# Editing a nanobody against a DUF3768 domain-containing protein

A tryptophan sits beside a methionine in a loop of the target, a DUF3768 domain-containing protein from Alphaproteobacteria, offering a broad ring for a nanobody to rest against. Nearby strands and loops add tyrosines and charged side chains.

Target sequence: MSGRDENTRACNIQAENRAAQIAALNDAFRAGASSGTFAITQGVIALGRGAVVQIMERVQSFTAFYTDNDPYGERDFGAFEWLGQLIYWKIDYYDRQMWQGSPDPADPAVTTRVLTIMLASEY

Starting nanobody: QVQLVESGGGLVQAGGSLRLSCAASGFTSGRLIVHWYRQAPGKEREWVAAILVSVGLTHYADSVKGRFTISRDNAKNTVYLQMNSLKPEDTAVYYCNVIELGRGGDSDDYWGQGTQVTVSS

The two are predicted to dock like this:
Amino acid sequence: MSGRDENTRACNIQAENRAAQIAALNDAFRAGASSGTFAITQGVIALGRGAVVQIMERVQSFTAFYTDNDPYGERDFGAFEWLGQLIYWKIDYYDRQMWQGSPDPADPAVTTRVLTIMLASEY
Amino acid sequence: QVQLVESGGGLVQAGGSLRLSCAASGFTSGRLIVHWYRQAPGKEREWVAAILVSVGLTHYADSVKGRFTISRDNAKNTVYLQMNSLKPEDTAVYYCNVIELGRGGDSDDYWGQGTQVTVSS
């Protein structure tokens, strides 16, 4: 096998490692173990304060990631039903000043994470 | 396929108002940052305003603060620039720029064709 096969394998491993690093940061943030901002849309707020608490708990404990819904392995998006409502959540990666995208989402020192919880109709 | 369509430009007297639209379609994620830029004849392109679409956070250049408002509609596919109290120095071609944030911090950058705004004294 040529060195080209080893270079291709090394690039694939580097991409998988980077995605795993990002996913671990996303997990910690979503679960409340690290700092960041949760944003809740008006549609979710309108369901009521008790609903918001329960939806937040479902987001924080979310583990239903599969290849179909998380093909890049960053664990940055999810969906679940809550009392007949389809709820989406997603994590966006911004720079520290919130002007543009993060230069490196694997580095918390240069990243602001925002998790947005929304109705599917708002996505 | 991604498409950006600007509209709403035109000729207006100083002190008047215009609303520019940037209709964005074909994006695969809701992870958009939208900018408005402008370029007057003989000048470098100038950033005007931005909106982080998911959170609705806005930013403005000092030259337009208090006069221009960037916003999105509820359908999530159009961003507006409301321009009030227009001055002759606002005359420019206005460009919509959309950045789609992707995996791992990657981003794709899209530009509209531009719409002319002319403010007569």
């Amino acid at each position: 096998m040529s060195g080209r096969d080893e270079n291709t394998r090394a690039c694939n491993i580097q991409a998988e490692n980077r995605a795993a690093q990002i996913a671990a940061l996303n997990d910690a943030f979503r679960a409340g173990a690290s700092s960041g901002t949760f944003a809740i849309t008006q549609g979710v707020i309108a369901l009521g304060r008790g609903a918001v608490v329960q939806i937040m708990e479902r987001v924080q404990s979310f583990t239903a990631f599969y290849t179909d819904n998380d093909p890049y392995g960053e664990r940055d998006f999810g969906a679940f039903e809550w009392l007949g409502q389809l709820i989406y959540w997603k994590i966006d990666y911004y720079d520290r000043q919130m002007w543009q995208g993060s230069p490196d989402p694997a580095d918390p020192a240069v990243t602001t994470r925002v998790l947005t919880i929304m109705l599917a109709s708002e996505y | 396929q991604v498409q950006l369509v600007e509209s709403g430009g035109g000729l207006v007297q100083a002190g008047g108002s215009l609303r520019l639209s940037c209709a964005a379609s074909g994006f695969t994620s809701g992870r958009l940052i939208v900018h408005w830029y402008r370029q007057a004849p003989g000048k470098e392109r100038e950033w005007v305003a931005a909106i982080l679409v998911s959170v609705g956070l806005t930013h403005y250049a000092d030259s337009v603060k208090g006069r221009f408002t960037i916003s999105r509609d509820n359908a999530k596919n159009t961003v507006y620039l409301q321009m009030n109290s227009l001055k002759p120095e606002d005359t420019a071609v206005y460009y919509c720029n959309v950045i789609e944030l992707g995996r791992g911090g990657d981003s794709d950058d899209y530009w509209g064709q531009g719409t002319q705004v002319t403010v007569s004294s």

All structures and outcomes here are predictions from a model, and real binding may differ. Residues are numbered sequentially along each chain, without an antibody numbering scheme. Each design is made from and compared with the reference, the best design so far, which at first is the starting nanobody.

## Gly104Lys

Gly104Lys, in CDR3, is strongly disfavored by the calculation. The glycine backbone hydrogen-bonds to target Arg18 and Glu74, whereas the lysine design has no reliable placement. Glycine may allow a loop shape that residues with side chains adopt less easily.

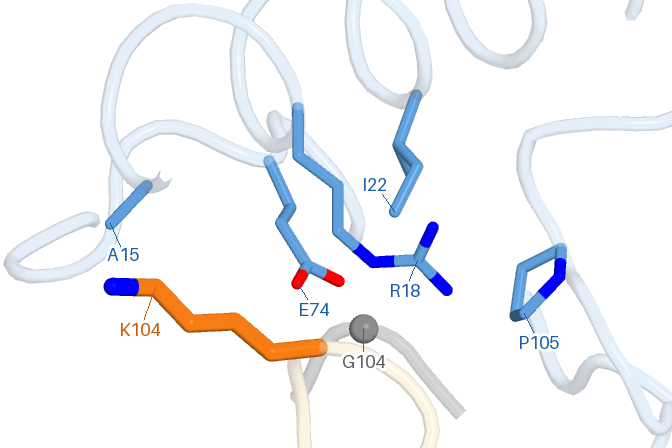
Gly104Lys overlaid on the reference pose, with the old residue gray, the new one orange and target residues, including Arg18 and Glu74, blue. Here and below, any dashes link polar atoms that lie close in one sampled model; the discussion ignores those that don't recur across predictions.

## Ser29Glu + Arg31Tyr

The calculation disfavors the CDR1 pair Ser29Glu + Arg31Tyr. Binder Ser29 only grazes target Tyr123, but binder Arg31 forms salt bridges with target Asp76 and Asp92. The edited nanobody's position is uncertain. Removing a positive charge and adding a negative one plausibly suits these aspartates poorly, though neither edit is tested alone.

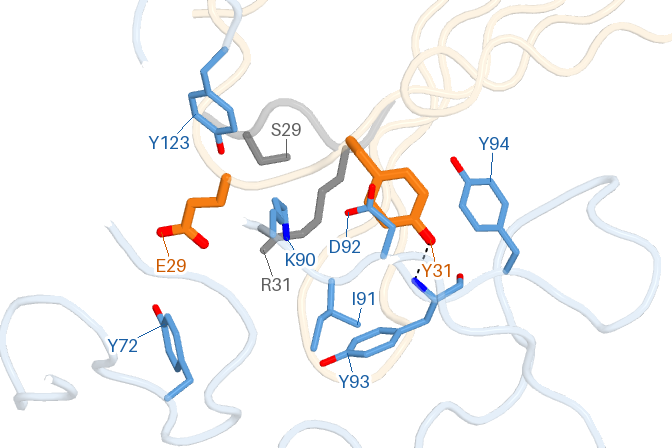
Ser29Glu + Arg31Tyr near target Lys90, Asp92 and Tyr123.

## Val55His

In CDR2, Val55His is disfavored. The valine lies against target Val114, a match between nonpolar side chains, and with histidine no dependable complex emerges. A larger, more polar ring may fit this spot on the strand less well.

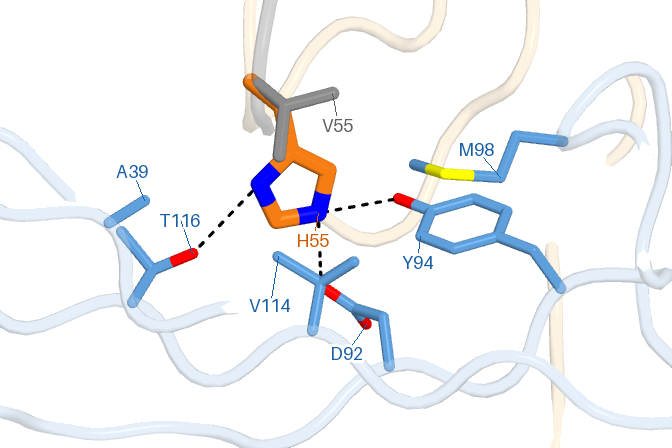
Val55His with target Tyr94, Met98 and Val114.

## Ser54Val

Ser54Val, in CDR2, is strongly favored and becomes the reference. Serine hydrogen-bonds to target Lys90 and Asp92; valine instead rests on target Thr116. Elsewhere, binder His35 gains contact with target Trp99, while binder Arg31 loses its bonds to target Asp76. Interface hydrogen bonds must compete with water, which may explain why nonpolar packing is the better trade here.

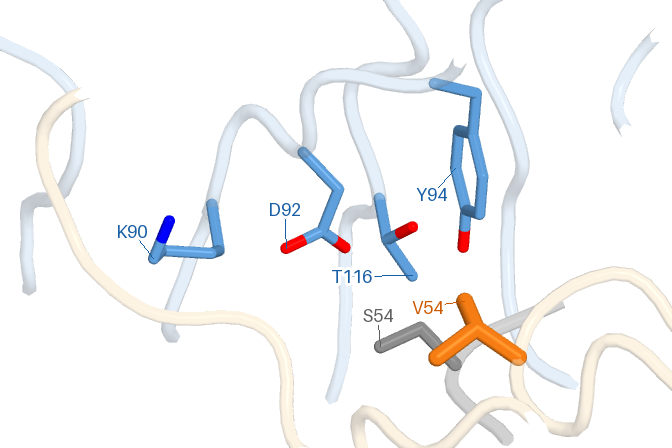
Ser54Val among target Lys90, Asp92, Tyr94 and Thr116.

## Arg31Lys + Leu52Phe + Gly104Leu

Spanning all three CDRs, Arg31Lys + Leu52Phe + Gly104Leu is heavily disfavored. In the reference, the arginine pairs with target Asp92, the leucine touches target Tyr94, Met98 and Trp99, and the glycine bonds to target Arg18 and Glu74. The new design cannot be placed with confidence. Replacing the glycine is already costly alone, but any of these edits could contribute.

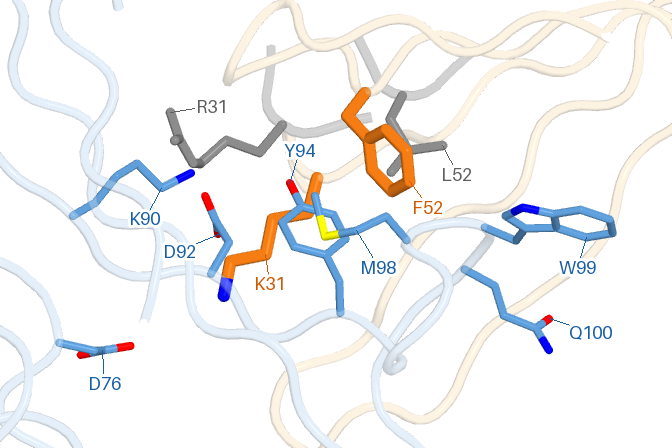
Arg31Lys and Leu52Phe with target Asp92, Tyr94, Met98 and Trp99.

## His59Ile + Arg103Lys

The calculation strongly disfavors His59Ile + Arg103Lys. The CDR2 histidine hydrogen-bonds to the backbone of target Met98 and leans on target Trp99, while the CDR3 arginine lies along target Tyr72 and Glu74. No trustworthy pose remains. Isoleucine cannot make that hydrogen bond, and lysine lacks arginine's flat guanidinium group; either loss could matter.

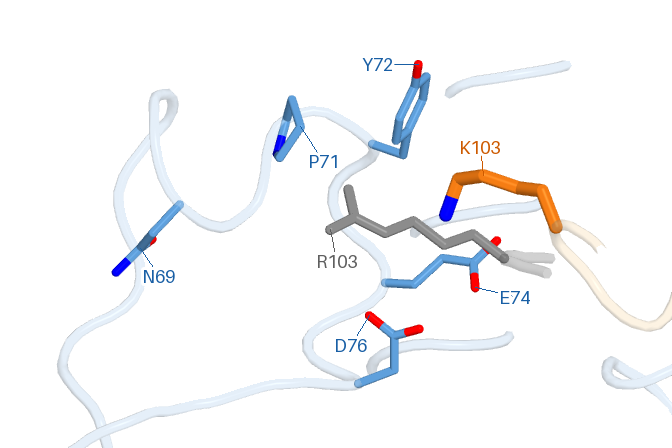
Arg103Lys beside target Tyr72, Glu74 and Asp76.

## Gly104Tyr

Gly104Tyr, in CDR3, comes out disfavored. The backbone hydrogen bonds to target Arg18 and Glu74 give way to glancing contacts with those residues and with target Ile22 and Pro105. The ring apparently finds too little packing to repay the loss.

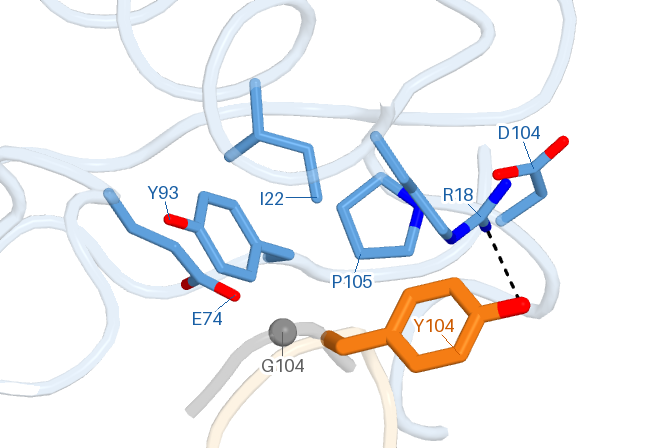
Gly104Tyr with target Arg18, Ile22, Glu74 and Pro105.

## Asp106Glu

The calculation favors Asp106Glu, and this CDR3 edit is carried forward. Neither side chain keeps a consistent contact with the target, so the effect seems indirect. Binder Arg103 gains a salt bridge to target Asp76, a hydrogen bond to the backbone of target Asn69 and packing against target Phe77, while binder Gly104 loses its hydrogen bonds. The loop may be settling differently around the arginine.

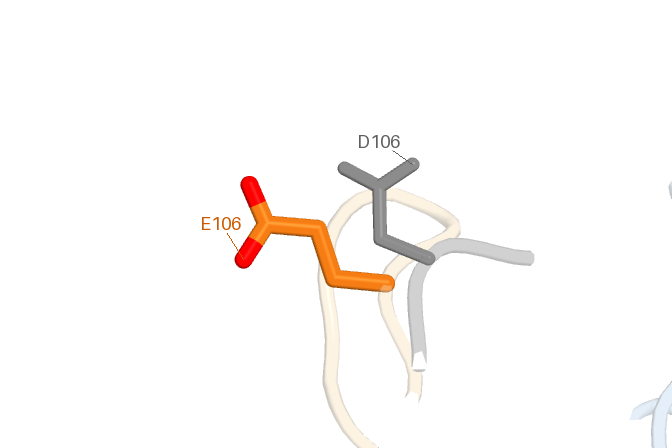
Asp106Glu, with no target residue near enough to draw.

## Arg31Trp + Val54Trp + Arg103Leu

Arg31Trp + Val54Trp + Arg103Leu is disfavored by a wide margin. It removes the salt bridges to target Asp92 and Asp76 and puts a bulky ring where valine meets target Thr116. The model finds no convincing arrangement, so lost charge and crowding both remain possible causes.

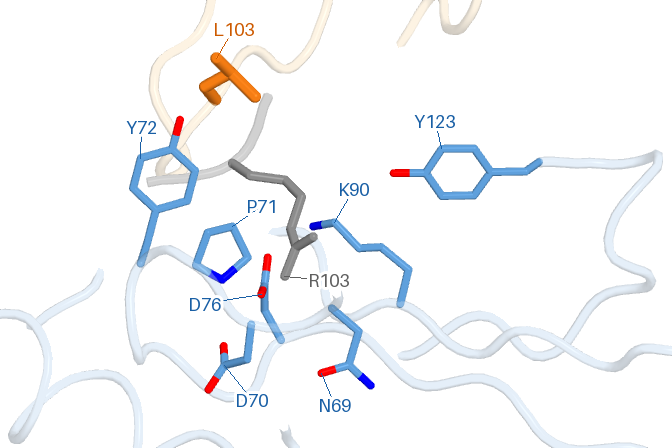
Arg103Leu overlaid on the reference pose, near target Asn69, Tyr72 and Asp76.

## Leu52Ser + Leu101Met

Leu52Ser + Leu101Met is favored, and both edits enter the reference. In CDR2, serine keeps leucine's contact with target Met98 but gives up target Tyr94. In CDR3, methionine covers target Asp92 and Tyr94, as leucine does. Meanwhile binder Thr28 and Ser29 gain hydrogen bonds to the backbone of target Glu122. This CDR1 foothold may explain the gain, which cannot be assigned to either edit.

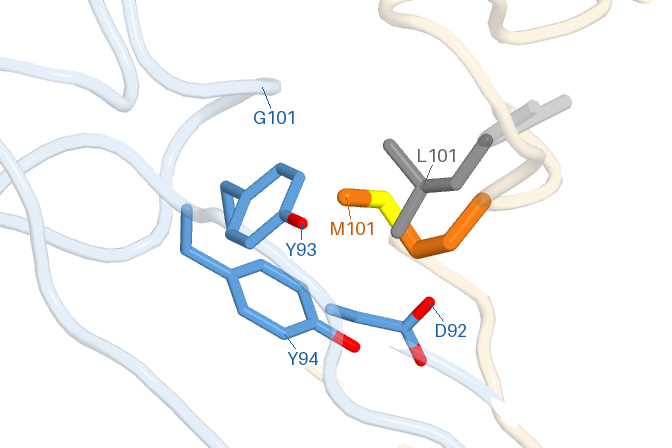
Leu101Met against target Asp92, Tyr93 and Tyr94.

## Arg103His

The CDR3 edit Arg103His is sharply disfavored. Arginine reaches target Asn69, Tyr72, Phe77 and Lys90 and forms a salt bridge with target Asp76. Histidine touches target Tyr72 and Glu74 and offers that aspartate only a hydrogen bond. The nanobody shifts, and CDR1 loses its bonds to target Glu122. Arginine's length and charge probably both count here.

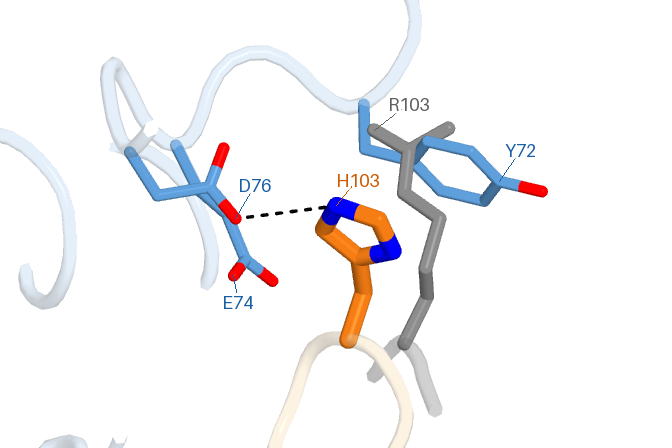
Arg103His near target Tyr72, Glu74 and Asp76, with the old binder overlaid on the new pose.

## Arg31Tyr + Gly104Ala

The calculation heavily disfavors Arg31Tyr + Gly104Ala. Despite lying near the like charge of target Lys90, the arginine pairs with target Asp92 and packs against target Thr116 and Met118. The glycine by now only brushes target Tyr72 and Glu74. With the new pose unresolved, the lost salt bridge is a reasonable suspect, although alanine could also restrict CDR3.

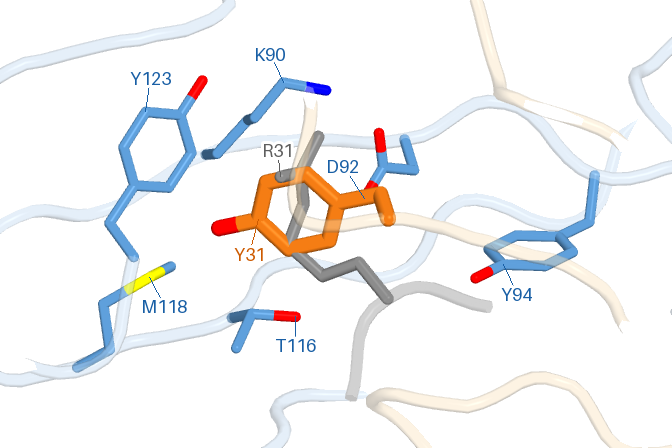
Arg31Tyr among target Lys90, Asp92, Thr116 and Met118.

## Ser52Ala + Val55Ile + Leu57Val

The CDR2 combination Ser52Ala + Val55Ile + Leu57Val is favored and becomes the reference. Each position touches target Met98 before and after, although isoleucine drops valine's contact with target Val114. Farther away, binder Arg103 adds a salt bridge to target Asp70. The nonpolar side chains may fit the methionine better as a group, but the contacts single out no one edit.

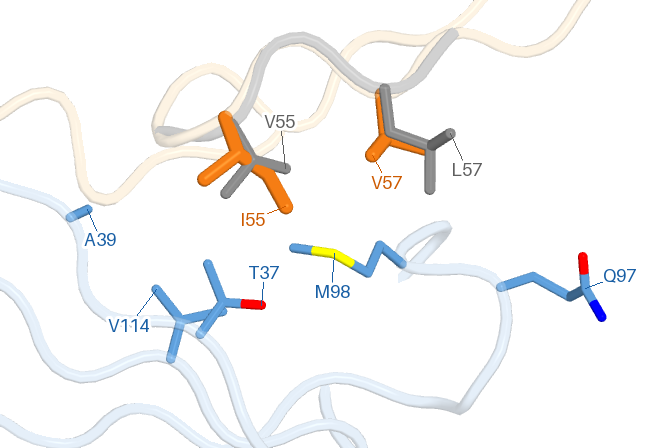
Val55Ile and Leu57Val with target Gln97, Met98 and Val114.

## His35Trp + Gly102Gln

His35Trp + Gly102Gln is strongly disfavored by the calculation. The CDR1 histidine both touches target Trp99 and hydrogen-bonds to its backbone, and the CDR3 glycine bonds through its own backbone to target Lys90. The design has no well-defined placement, perhaps because these close approaches leave little room for larger residues.

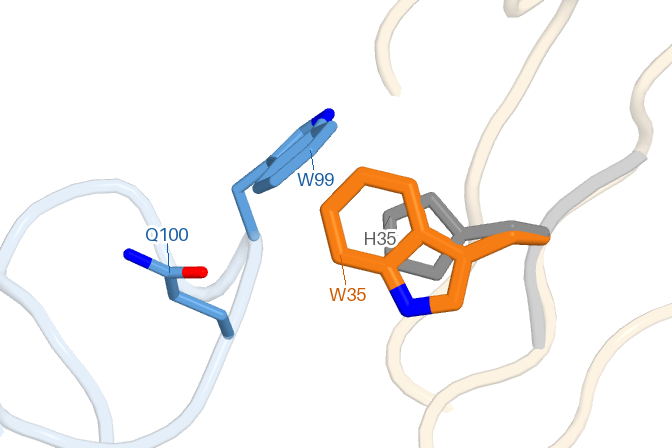
His35Trp overlaid on the reference pose, beside target Trp99 and Gln100.

## Thr28Ser

Thr28Ser, in CDR1, is neither clearly favored nor disfavored, so the reference keeps threonine. Serine still rests against target Glu122 but loses the hydrogen bond to its backbone, suggesting that this particular bond contributes little.

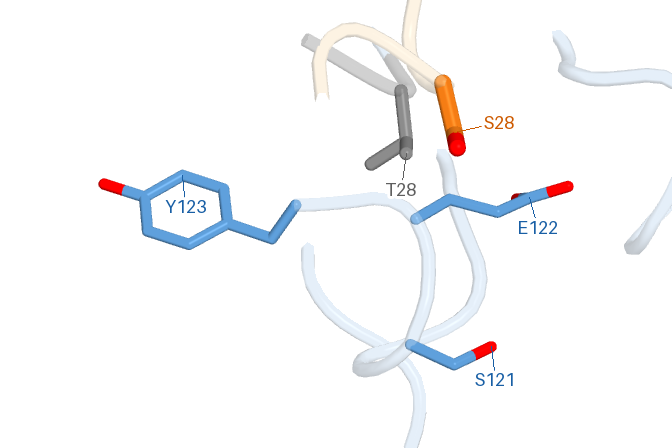
Thr28Ser next to target Ser121, Glu122 and Tyr123.

## Ile33Phe + Gly102Asp

The calculation disfavors Ile33Phe + Gly102Asp by a large margin. The CDR1 isoleucine nestles among target Tyr94, Trp99 and Gln100, and the glycine backbone bonds to target Lys90. No reliable complex is predicted after the edits. The ring may be too large, or aspartate may disturb CDR3 near an already acidic surface.

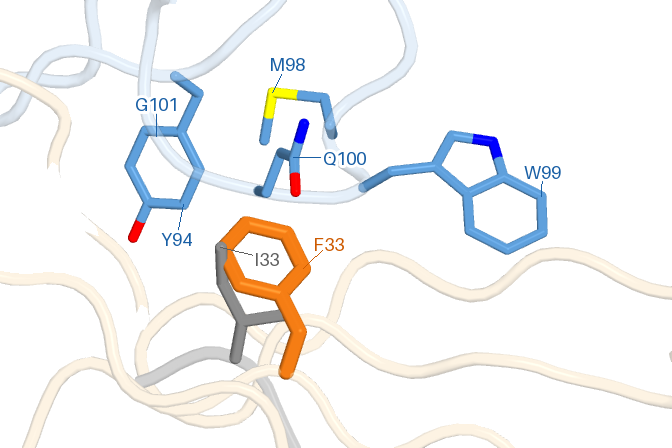
Ile33Phe with target Tyr94, Trp99 and Gln100.

## Ile33Leu + Ala52Phe

Together, Ile33Leu + Ala52Phe are strongly disfavored. Leucine loses isoleucine's contacts with target Trp99 and Gln100, and both new side chains press on target Tyr94 and Met98, where alanine touches only the methionine. CDR1 trades its bonds to target Glu122 for bonds to target Tyr123. Competition for the same space may be displacing the loop.

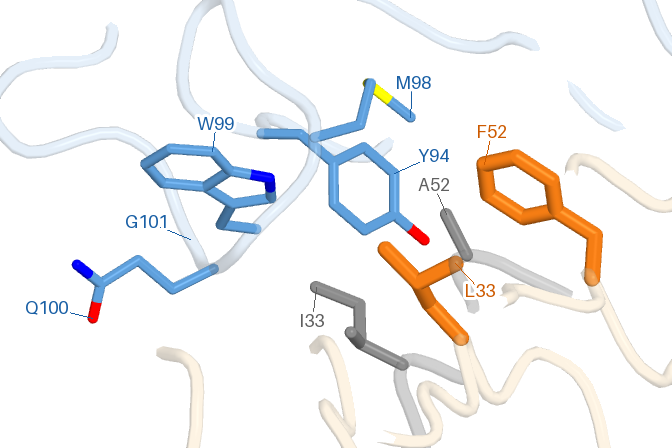
Ile33Leu + Ala52Phe near target Tyr94, Met98 and Trp99.

## His59Phe

His59Phe, in CDR2, is heavily disfavored. Histidine now hydrogen-bonds to the backbone of target Gln97 and lies against that residue and target Trp99; with phenylalanine, the pose is uncertain. Since phenylalanine keeps a ring but has no nitrogen for hydrogen bonding, aromatic character alone seems insufficient.

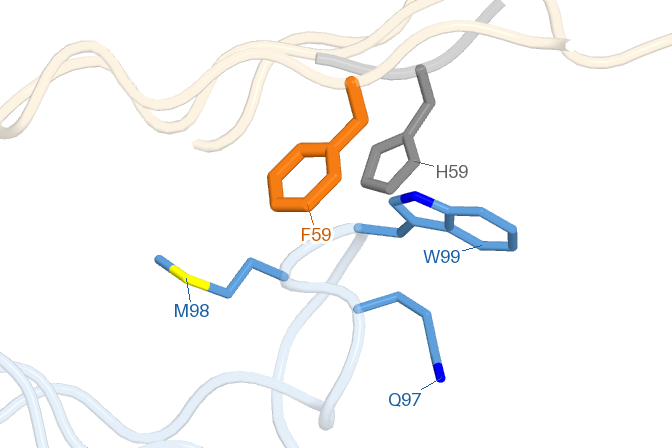
His59Phe beside target Gln97, Met98 and Trp99.

## What the target wants from a binder

The best design overall is the reference produced by Ser52Ala + Val55Ile + Leu57Val. The calculation strongly favors it over the start, and its predicted interface is confident. Relative to the start, it carries Leu52Ala + Ser54Val + Val55Ile + Leu57Val + Leu101Met + Asp106Glu.

Final nanobody: QVQLVESGGGLVQAGGSLRLSCAASGFTSGRLIVHWYRQAPGKEREWVAAIAVVIGVTHYADSVKGRFTISRDNAKNTVYLQMNSLKPEDTAVYYCNVIEMGRGGESDDYWGQGTQVTVSS

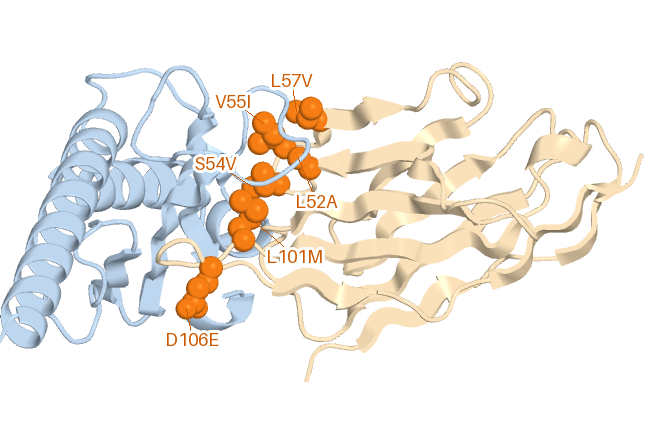
The final complex, with the target pale blue, the binder pale orange and side chains that differ from the start as orange spheres.

The predictions favor surrounding target Trp99 with binder Ile33, His35, Trp47 and His59, with the histidines also hydrogen-bonding to the target loop's backbone. Around target Met98, they favor small to medium aliphatic side chains at binder positions 52, 55 and 57. Over the neighboring strands, valine is preferred to serine at binder position 54, and it joins binder Met101 against target Tyr94.

On the charged side, the predictions favor arginine at binder position 31, facing target Asp92, and at binder position 103, facing target Asp70 and Asp76. Glutamate is preferred to aspartate at binder position 106, apparently indirectly. CDR1 also rests on target Glu122, where threonine and serine serve about equally at binder position 28.

The calculation argues against replacing either of those arginines, binder His59 or binder Gly104, and against histidine at binder position 55. Designs with large aromatic rings at binder positions 33, 35, 52 or 54, or without binder Gly102, are also disfavored, though that evidence, like the evidence for binder Arg31, comes only from combined edits.